# A minibinder against a phospholipase A2-like domain

The target is a phospholipase A2-like domain-containing protein from Bacillales.

Target sequence: MRRQRKAAFCFPGGYRWCGPGCSGPGEPINDVDAICKEHDLCYRRTGDHCKCDQAFLERMQLKIDPTTVKGRHARTMYHYMRYQSLFTCGFRKM

Starting binder sequence: SPEEIIERFREFEEAMEEHFRDLAERYIERYGRSGEERAEERERFARIFRSMAEIIREEMLEDLREEERRRQQ

Modelled complex:
């Protein structure tokens, strides 16, 4: 089964849904990973990449906590999506 | 292991570069009307990826520190 999937480069730490080409399978390992899954599903469901990215940013920001491993990972994913949204939302927004 | 952590982050950084390159090229295809506009956007991509690479590197260093603590326990 896994030999037929595209190479998935999920964020280190056991994540299943966070990262380029990283789309499961399996249950998210924590709520940070769950936010990544919801983002993947949002892309599939709506195709509105800018709106999906913005929703991701709002949710992930609430998980940032430099005192925990998960919270540090949330910070990294937040910045990753900040940079991605510059391309999906464009600089002319607002 | 430290070597495993370094390799996983190296792989992740490579995937991230490919991902942002693809994203930038799609953006340029959609919005870049001239060769000058396309060159400007490619340069912006390079700056953004360098910033992202630094963030990934800092995360790797923190994971290496955690591995050191675990090995001492």
């Amino acid at each position: 089964m896994r030999r037929q999937r595209k190479a998935a480069f999920c964020f280190p730490g056991g994540y299943r849904w966070c990262g380029p080409g990283c789309s499961g399978p399996g249950e998210p390992i924590n709520d940070v990973d769950a936010i990544c899954k919801e983002h993947d599903l949002c892309y599939r469901r709506t195709g509105d990449h800018c709106k999906c990215d913005q929703a991701f940013l709002e949710r992930m920001q609430l998980k940032i906590d430099p005192t925990t491993v998960k919270g540090r990972h949330a910070r990294t994913m937040y910045h990753y999506m900040r940079y991605q949204s510059l391309f999906t939302c464009g600089f002319r927004k607002m | 292991s430290p070597e495993e952590i370094i390799e996983r982050f190296r792989e992740f950084e490579e995937a991230m570069e490919e991902h942002f390159r693809d994203l930038a090229e799609r953006y340029i295809e959609r919005y870049g009307r001239s060769g000058e506009e396309r060159a400007e956007e490619r340069e912006r991509f390079a700056r953004i990826f360098r910033s992202m690479a630094e963030i990934i590197r800092e995360e790797m260093l923190e994971d290496l520190r955690e591995e050191e603590r675990r090995r001492q326990q």

All structures and binding changes described here are computed predictions, not experimental observations.

## The target's P12 loop and Y83 patch

The first mutant carries F9→L in the binder's first helix and ranks lower than the starting design. The phenylalanine rests against F11 and P12 in a target loop, whereas the leucine finds no lasting partner. Binder R8 and F12 also lose their hold on target P12, although new contacts appear along the second helix. The aromatic ring probably offers a reach and a flat face that leucine cannot match. The starting design remains the running best.

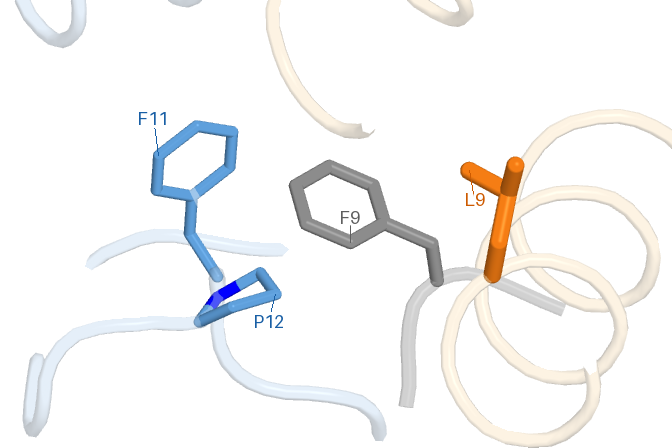
F9→L beside target F11 and P12, with the old side chain in gray, the new one in orange and target residues in blue. These views use one predicted model apiece and draw its polar contacts as dashes; some don't hold up in repeat predictions, and the text doesn't count them.

In the binder's second helix, I48→L is favored by the calculation. Isoleucine touches target Y83, and leucine keeps that contact while extending to target L86. The two side chains are the same size, so the benefit plausibly comes from shape: branching farther from the backbone may suit this hydrophobic patch, and leucine is also the better helix former. Some first-helix packing on target P20 and Y80 is lost, but the mutant becomes the running best.

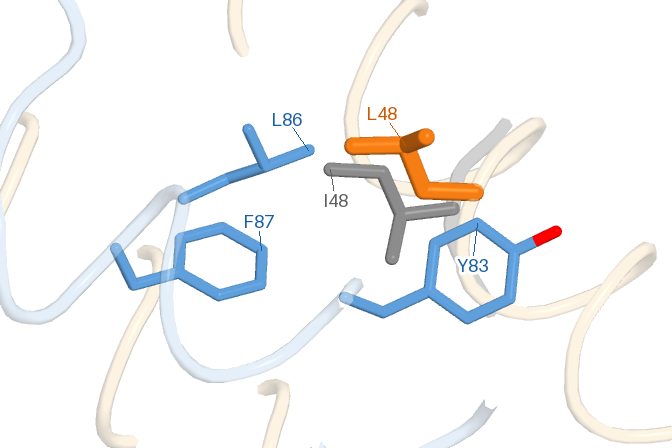
I48→L with target Y83, L86 and F87.

Adding M52→V, one turn along, makes predicted binding stronger. Methionine spans target Y80 and Y83, while valine meets only Y83. Elsewhere, binder E66 gains a contact with target V69 and binder F45 leaves target F87. These contacts do not readily explain the gain, though a short side chain may cost less to immobilize than a flexible methionine. V52 is carried forward with L48.

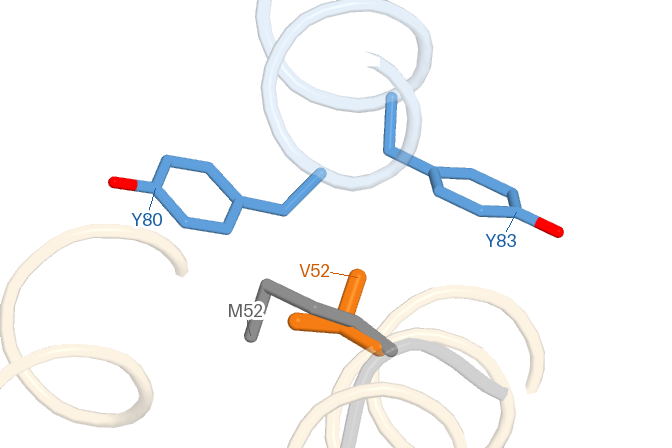
M52→V next to target Y80 and Y83.

## The flanks of the interface

Toward the end of the second helix, E62→I underperforms the running best in silico. Either residue lies against target R72, but isoleucine removes a negative charge from beside the arginine. Binder D63 also loses its hydrogen bond to target H73, and binder E66 parts from target V69. A polar, acidic neighbor seems to suit this basic spot better, and E62 stays.

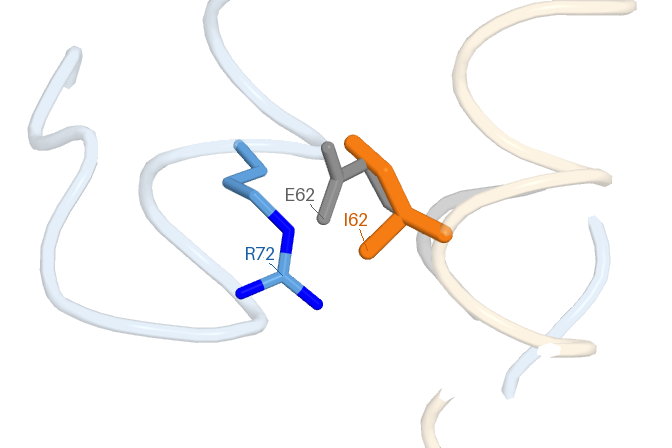
E62→I alongside target R72.

The mutant Y27→E, late in the first helix, ranks about level with the running best. The tyrosine leans on target F91, whereas the glutamate only grazes target F87. Since giving up the aromatic contact makes so little difference, this edge probably contributes little. The substitution is not kept.

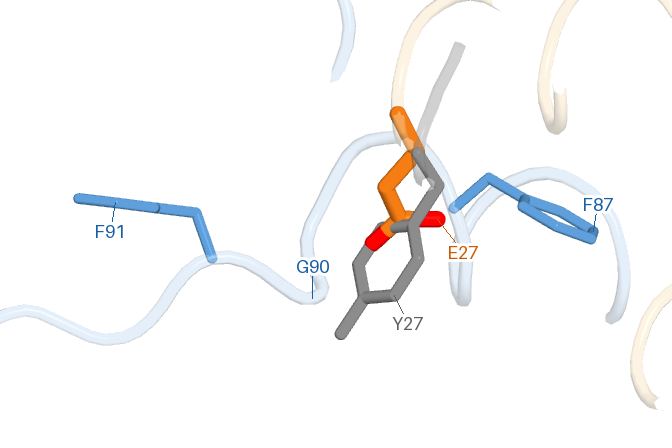
Y27→E near target F87, G90 and F91.

Together, A15→M in the first helix and L48→N in the second rank far worse. Methionine touches target F9, as alanine does. In the running best, L48 nestles among target Y83, L86, F87 and F91, and asparagine retains only Y83. Nearby, binder R44 and S51 lose their packing too. A polar amide is a likely misfit in this hydrophobic cluster, but the added bulk at position 15 could also be responsible. Both substitutions are dropped.

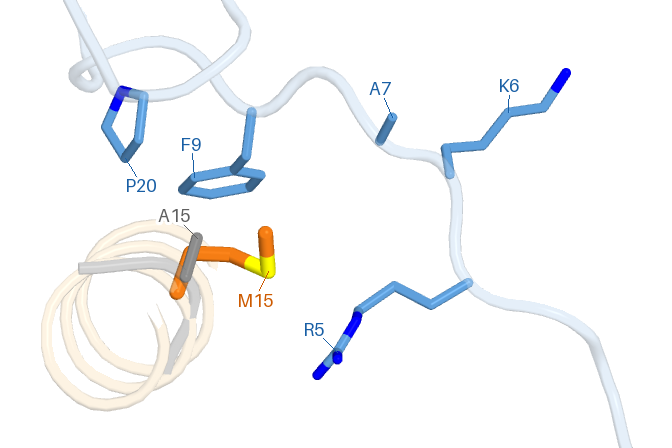
A15→M with target R5, K6, A7, F9 and P20.

Predicted binding is much weaker when F9→I is paired with E11→Y in the first helix. The tyrosine lies on target F9 just as the glutamate does, but the isoleucine fails to keep the binder phenylalanine's contact with target P12. Binder R8 comes away from that proline, and binder F12 from both it and target C10. The resemblance to F9→L suggests that the missing ring matters, although the tyrosine's share cannot be separated out. Neither is retained.

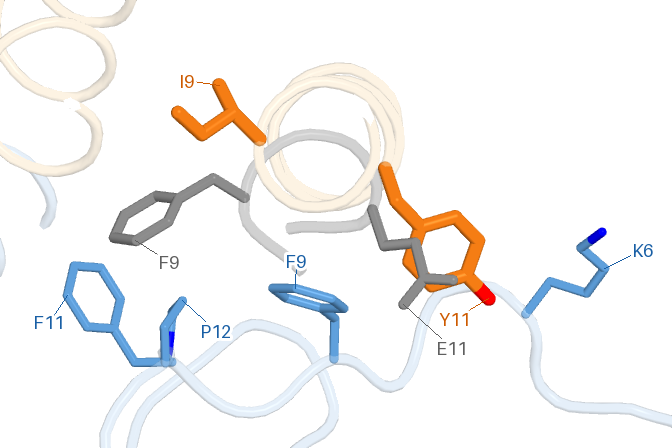
F9→I and E11→Y beside target K6, F9, F11 and P12.

The calculation strongly disfavors D63→L in the second helix. Aspartate forms a salt bridge with target R72 and a hydrogen bond with target H73. Leucine can make neither, and it finds no stable packing in exchange. Contacts also shift farther away, with binder M16 leaving target P20 and binder R44 leaving target F91. The carboxylate appears to anchor this end of the helix, and it stays.

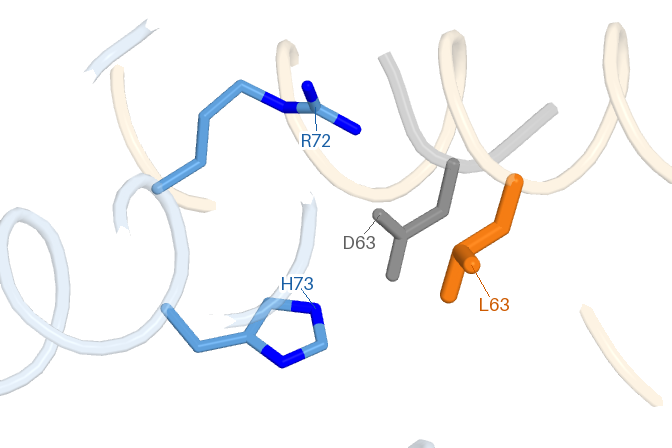
D63→L facing target R72 and H73.

## Along the binder's first helix

On its own, A15→V ranks far lower than the running best. Alanine sits against target F9, but the mutant yields no reliable bound arrangement, so its contacts cannot be read. One possibility is that a branched side chain needs more room than the target loop leaves here. Valine's poorer fit to a helix could add to the cost, and the substitution is discarded.

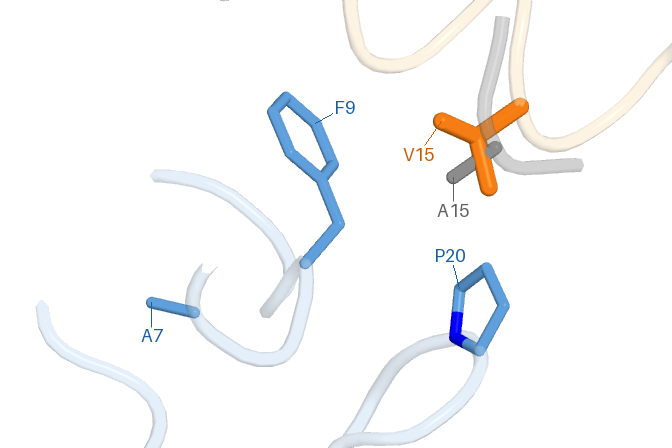
A15→V near target A7, F9 and P20.

The mutant F20→N underperforms in silico by a wide margin. The phenylalanine lies across Y83, Q84 and F87 on a target helix, while the smaller, polar asparagine reaches only Y83. Binder F12 also loses target Y80, and binder E59 loses its hydrogen bond to target T76. A new salt bridge from binder E66 to target R72 evidently does not compensate. The ring seems to fill a central hydrophobic space, and F20 is retained.

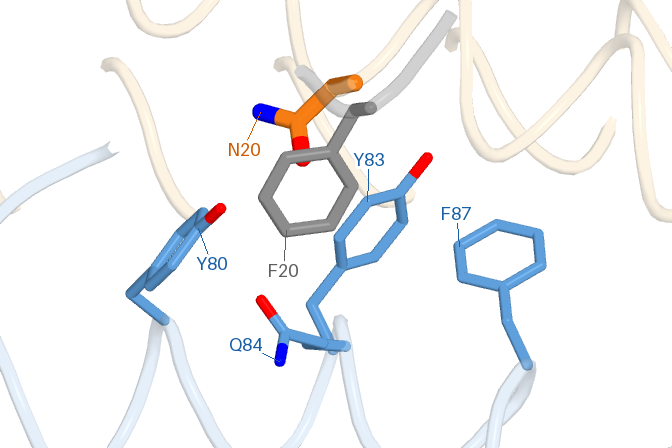
F20→N against target Y80, Y83, Q84 and F87.

Near the start of the helix, R8→L ranks worse. Leucine preserves the arginine's packing on target P12, and binder F12 even gains a contact with target F9, so the contacts do not account for the result. The loss of charge or side-chain length may play a part. The running best keeps R8.

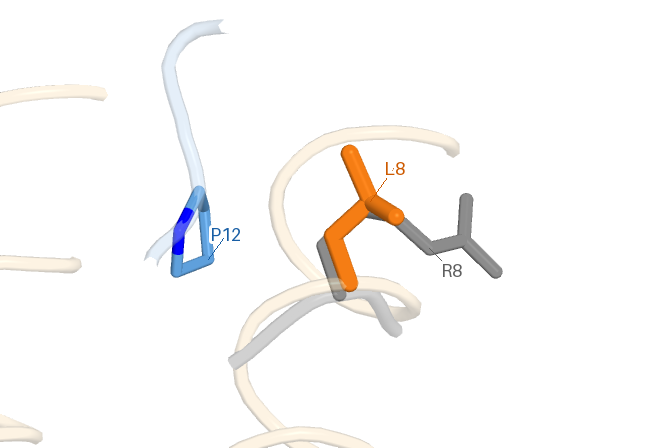
R8→L beside target P12.

## The target helix around T76

Combining A24→L in the first helix with E59→Y in the second is heavily disfavored by the calculation. In the running best, A24 touches target F87. Binder E59 fits among target F11, R72, H73 and T76, forming a salt bridge to the arginine and hydrogen bonds to the histidine and threonine. The mutant cannot be placed on the target with confidence. Loss of that polar network, crowding at position 24, or both could be the cause, and neither substitution is carried forward.

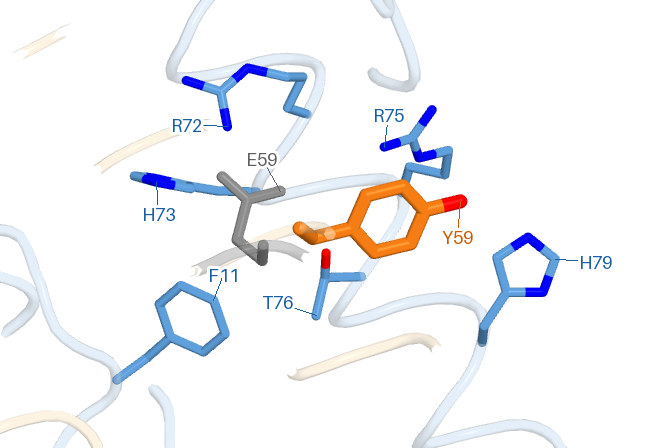
E59→Y, with the mutant overlaid on the earlier design's pose, among target F11, R72, H73, R75, T76 and H79.

With E59→L alone, predicted binding is far weaker than for the running best. Leucine makes contact with target R75 and T76, but the glutamate's salt bridge and hydrogen bonds are gone, and binder I55 slips off target T76. This mutant isolates position 59 and suggests that nonpolar packing cannot replace a well-placed carboxylate, which tyrosine also lacks. E59 stays.

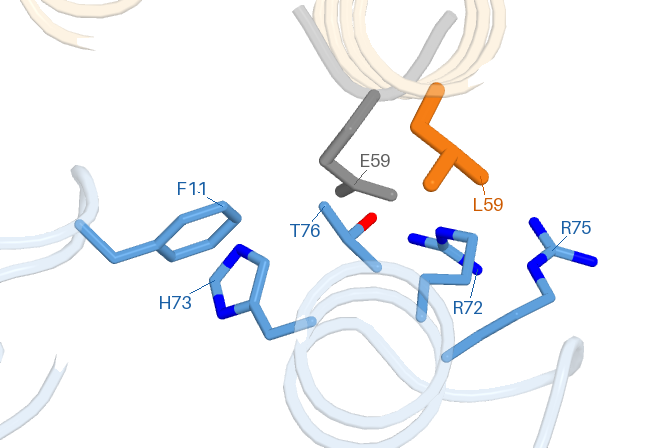
E59→L with target F11, R72, H73, R75 and T76.

The pair R8→K and I55→M, one in each helix, ranks much lower. Lysine only brushes target P12, on which the arginine rests. Isoleucine covers target T76, H79 and Y83, whereas methionine holds only H79. One turn away, binder E59 loses its salt bridge to target R72, and binder E62 also leaves that arginine. I55 may help seat the acidic residues beyond it, but either substitution could contribute to the decline, and both are set aside.

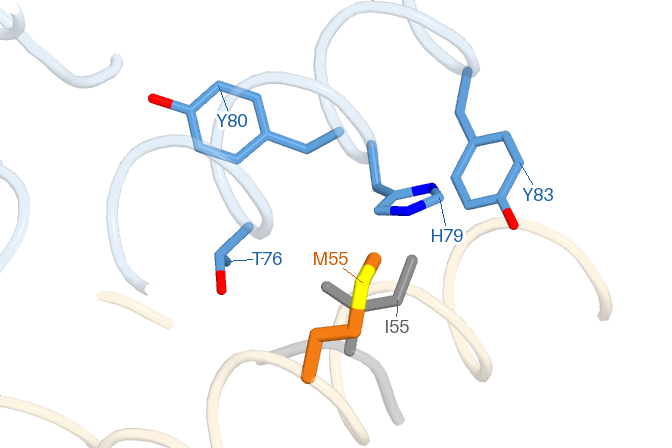
I55→M opposite target T76, H79, Y80 and Y83.

## Around the target's F9 and F87

In the first helix, F12→L greatly underperforms in silico. The phenylalanine bridges the target's loop residues C10, F11 and P12 and its helical Y80. Leucine touches only target F9 and F11, and across the interface binder D63 loses its bonds to target R72 and H73. A large ring probably helps orient the whole binder by engaging loop and helix at once. F12 is kept.

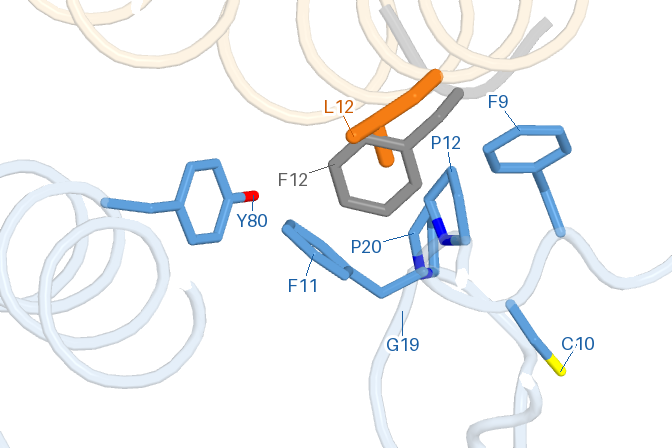
F12→L amid target F9, C10, F11, P12, G19, P20 and Y80.

At the adjacent position, E11→R leaves predicted binding essentially unchanged. Glutamate and arginine both lie against target F9. Tolerance of a charge reversal suggests that this contact depends little on the charged tip of the side chain. The running best continues with E11.

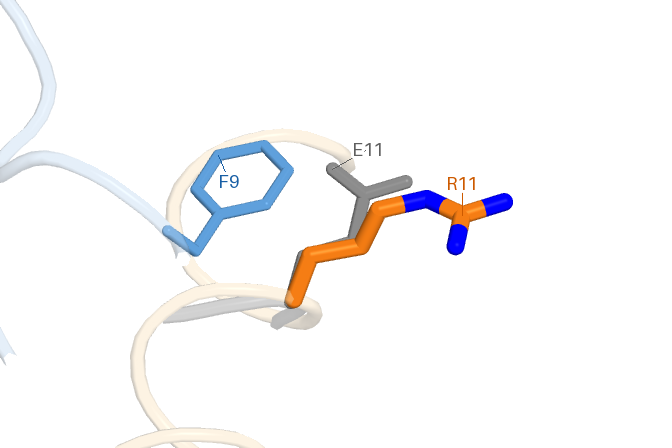
E11→R next to target F9.

A mutant with L48→F and E62→Q, both in the second helix, ranks far worse. Phenylalanine keeps the leucine's contacts with target Y83, L86 and F87 but misses F91. Glutamine still lies on target R72, now without a complementary charge, and binder E59 loses its packing on target T76. These modest changes do not fully explain so large a drop. An oversized ring and the missing charge are both plausible causes, and neither substitution is adopted.

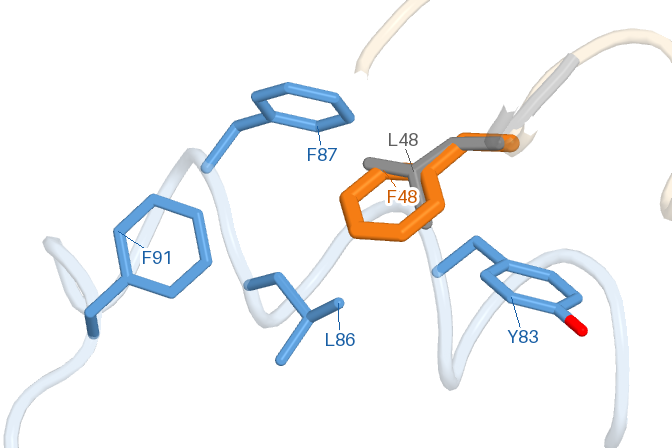
L48→F among target Y83, L86, F87 and F91.

The combination of A15→G in the first helix and R65→E in the second outperforms the running best in silico. Where alanine presses on target F9, glycine only skims target F9 and P20, and binder F12 gains packing on that same phenylalanine. Position 65 has no persistent target contact as either arginine or glutamate. Removing the methyl group may let the target loop settle against the binder, or the extra negative charge may suit a basic target at a distance. The two effects cannot be told apart, and both substitutions are kept.

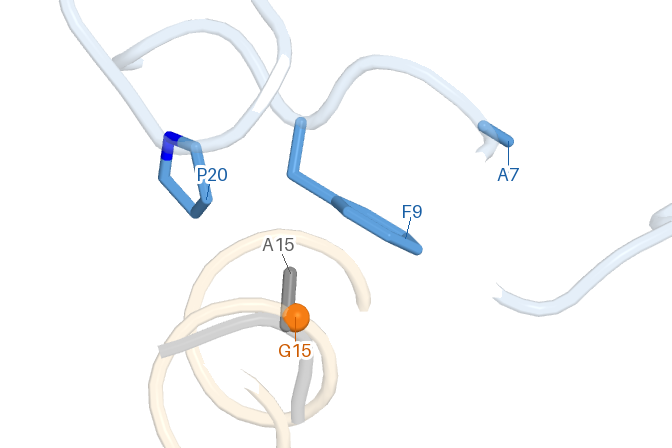
A15→G with target A7, F9 and P20.

## The whole interface

The best design overall carries A15→G, I48→L, M52→V and R65→E. It ranks far higher than the starting design, and its interface is predicted with confidence.

Final binder sequence: SPEEIIERFREFEEGMEEHFRDLAERYIERYGRSGEERAEERERFARLFRSVAEIIREEMLEDLEEEERRRQQ

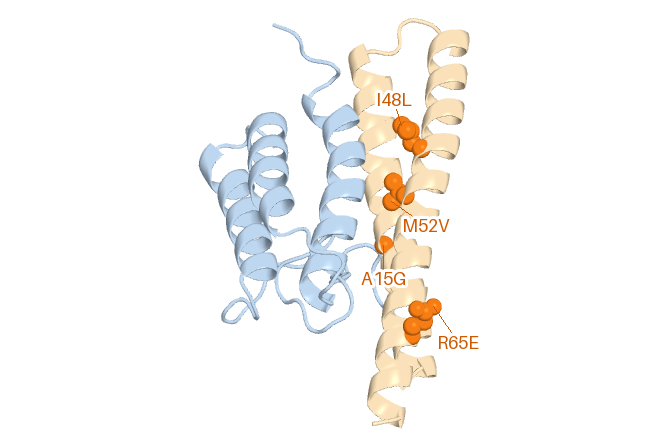
The final complex, with the target in pale blue, the binder in pale orange and side chains that differ from the start as orange spheres.

The predictions favor a binder with aromatic rings along its first helix: F9 against target P12, F12 between that loop and target Y80, and F20 across target Y83, Q84 and F87. Smaller replacements rank lower at each of these positions. Binder position 15 appears to need a very small residue, alanine or glycine, and arginine is preferred to leucine at position 8. Positions 11 and 27 are more forgiving, accepting arginine and glutamate respectively with little change.

On the second helix, the predictions favor compact aliphatic side chains around target Y83, with leucine at position 48 and valine at 52. Isoleucine at 55 also looks worth keeping, though the evidence comes from a double mutant. Farther along, binder E59 and D63 supply the carboxylates that suit target R72, H73 and T76, with E62 in support.

The changes to avoid, by these calculations, are replacing those acids with hydrophobic residues, shrinking the rings at binder positions 9, 12 and 20, and enlarging position 15. With less certainty, the same goes for a polar or bulky aromatic side chain at position 48.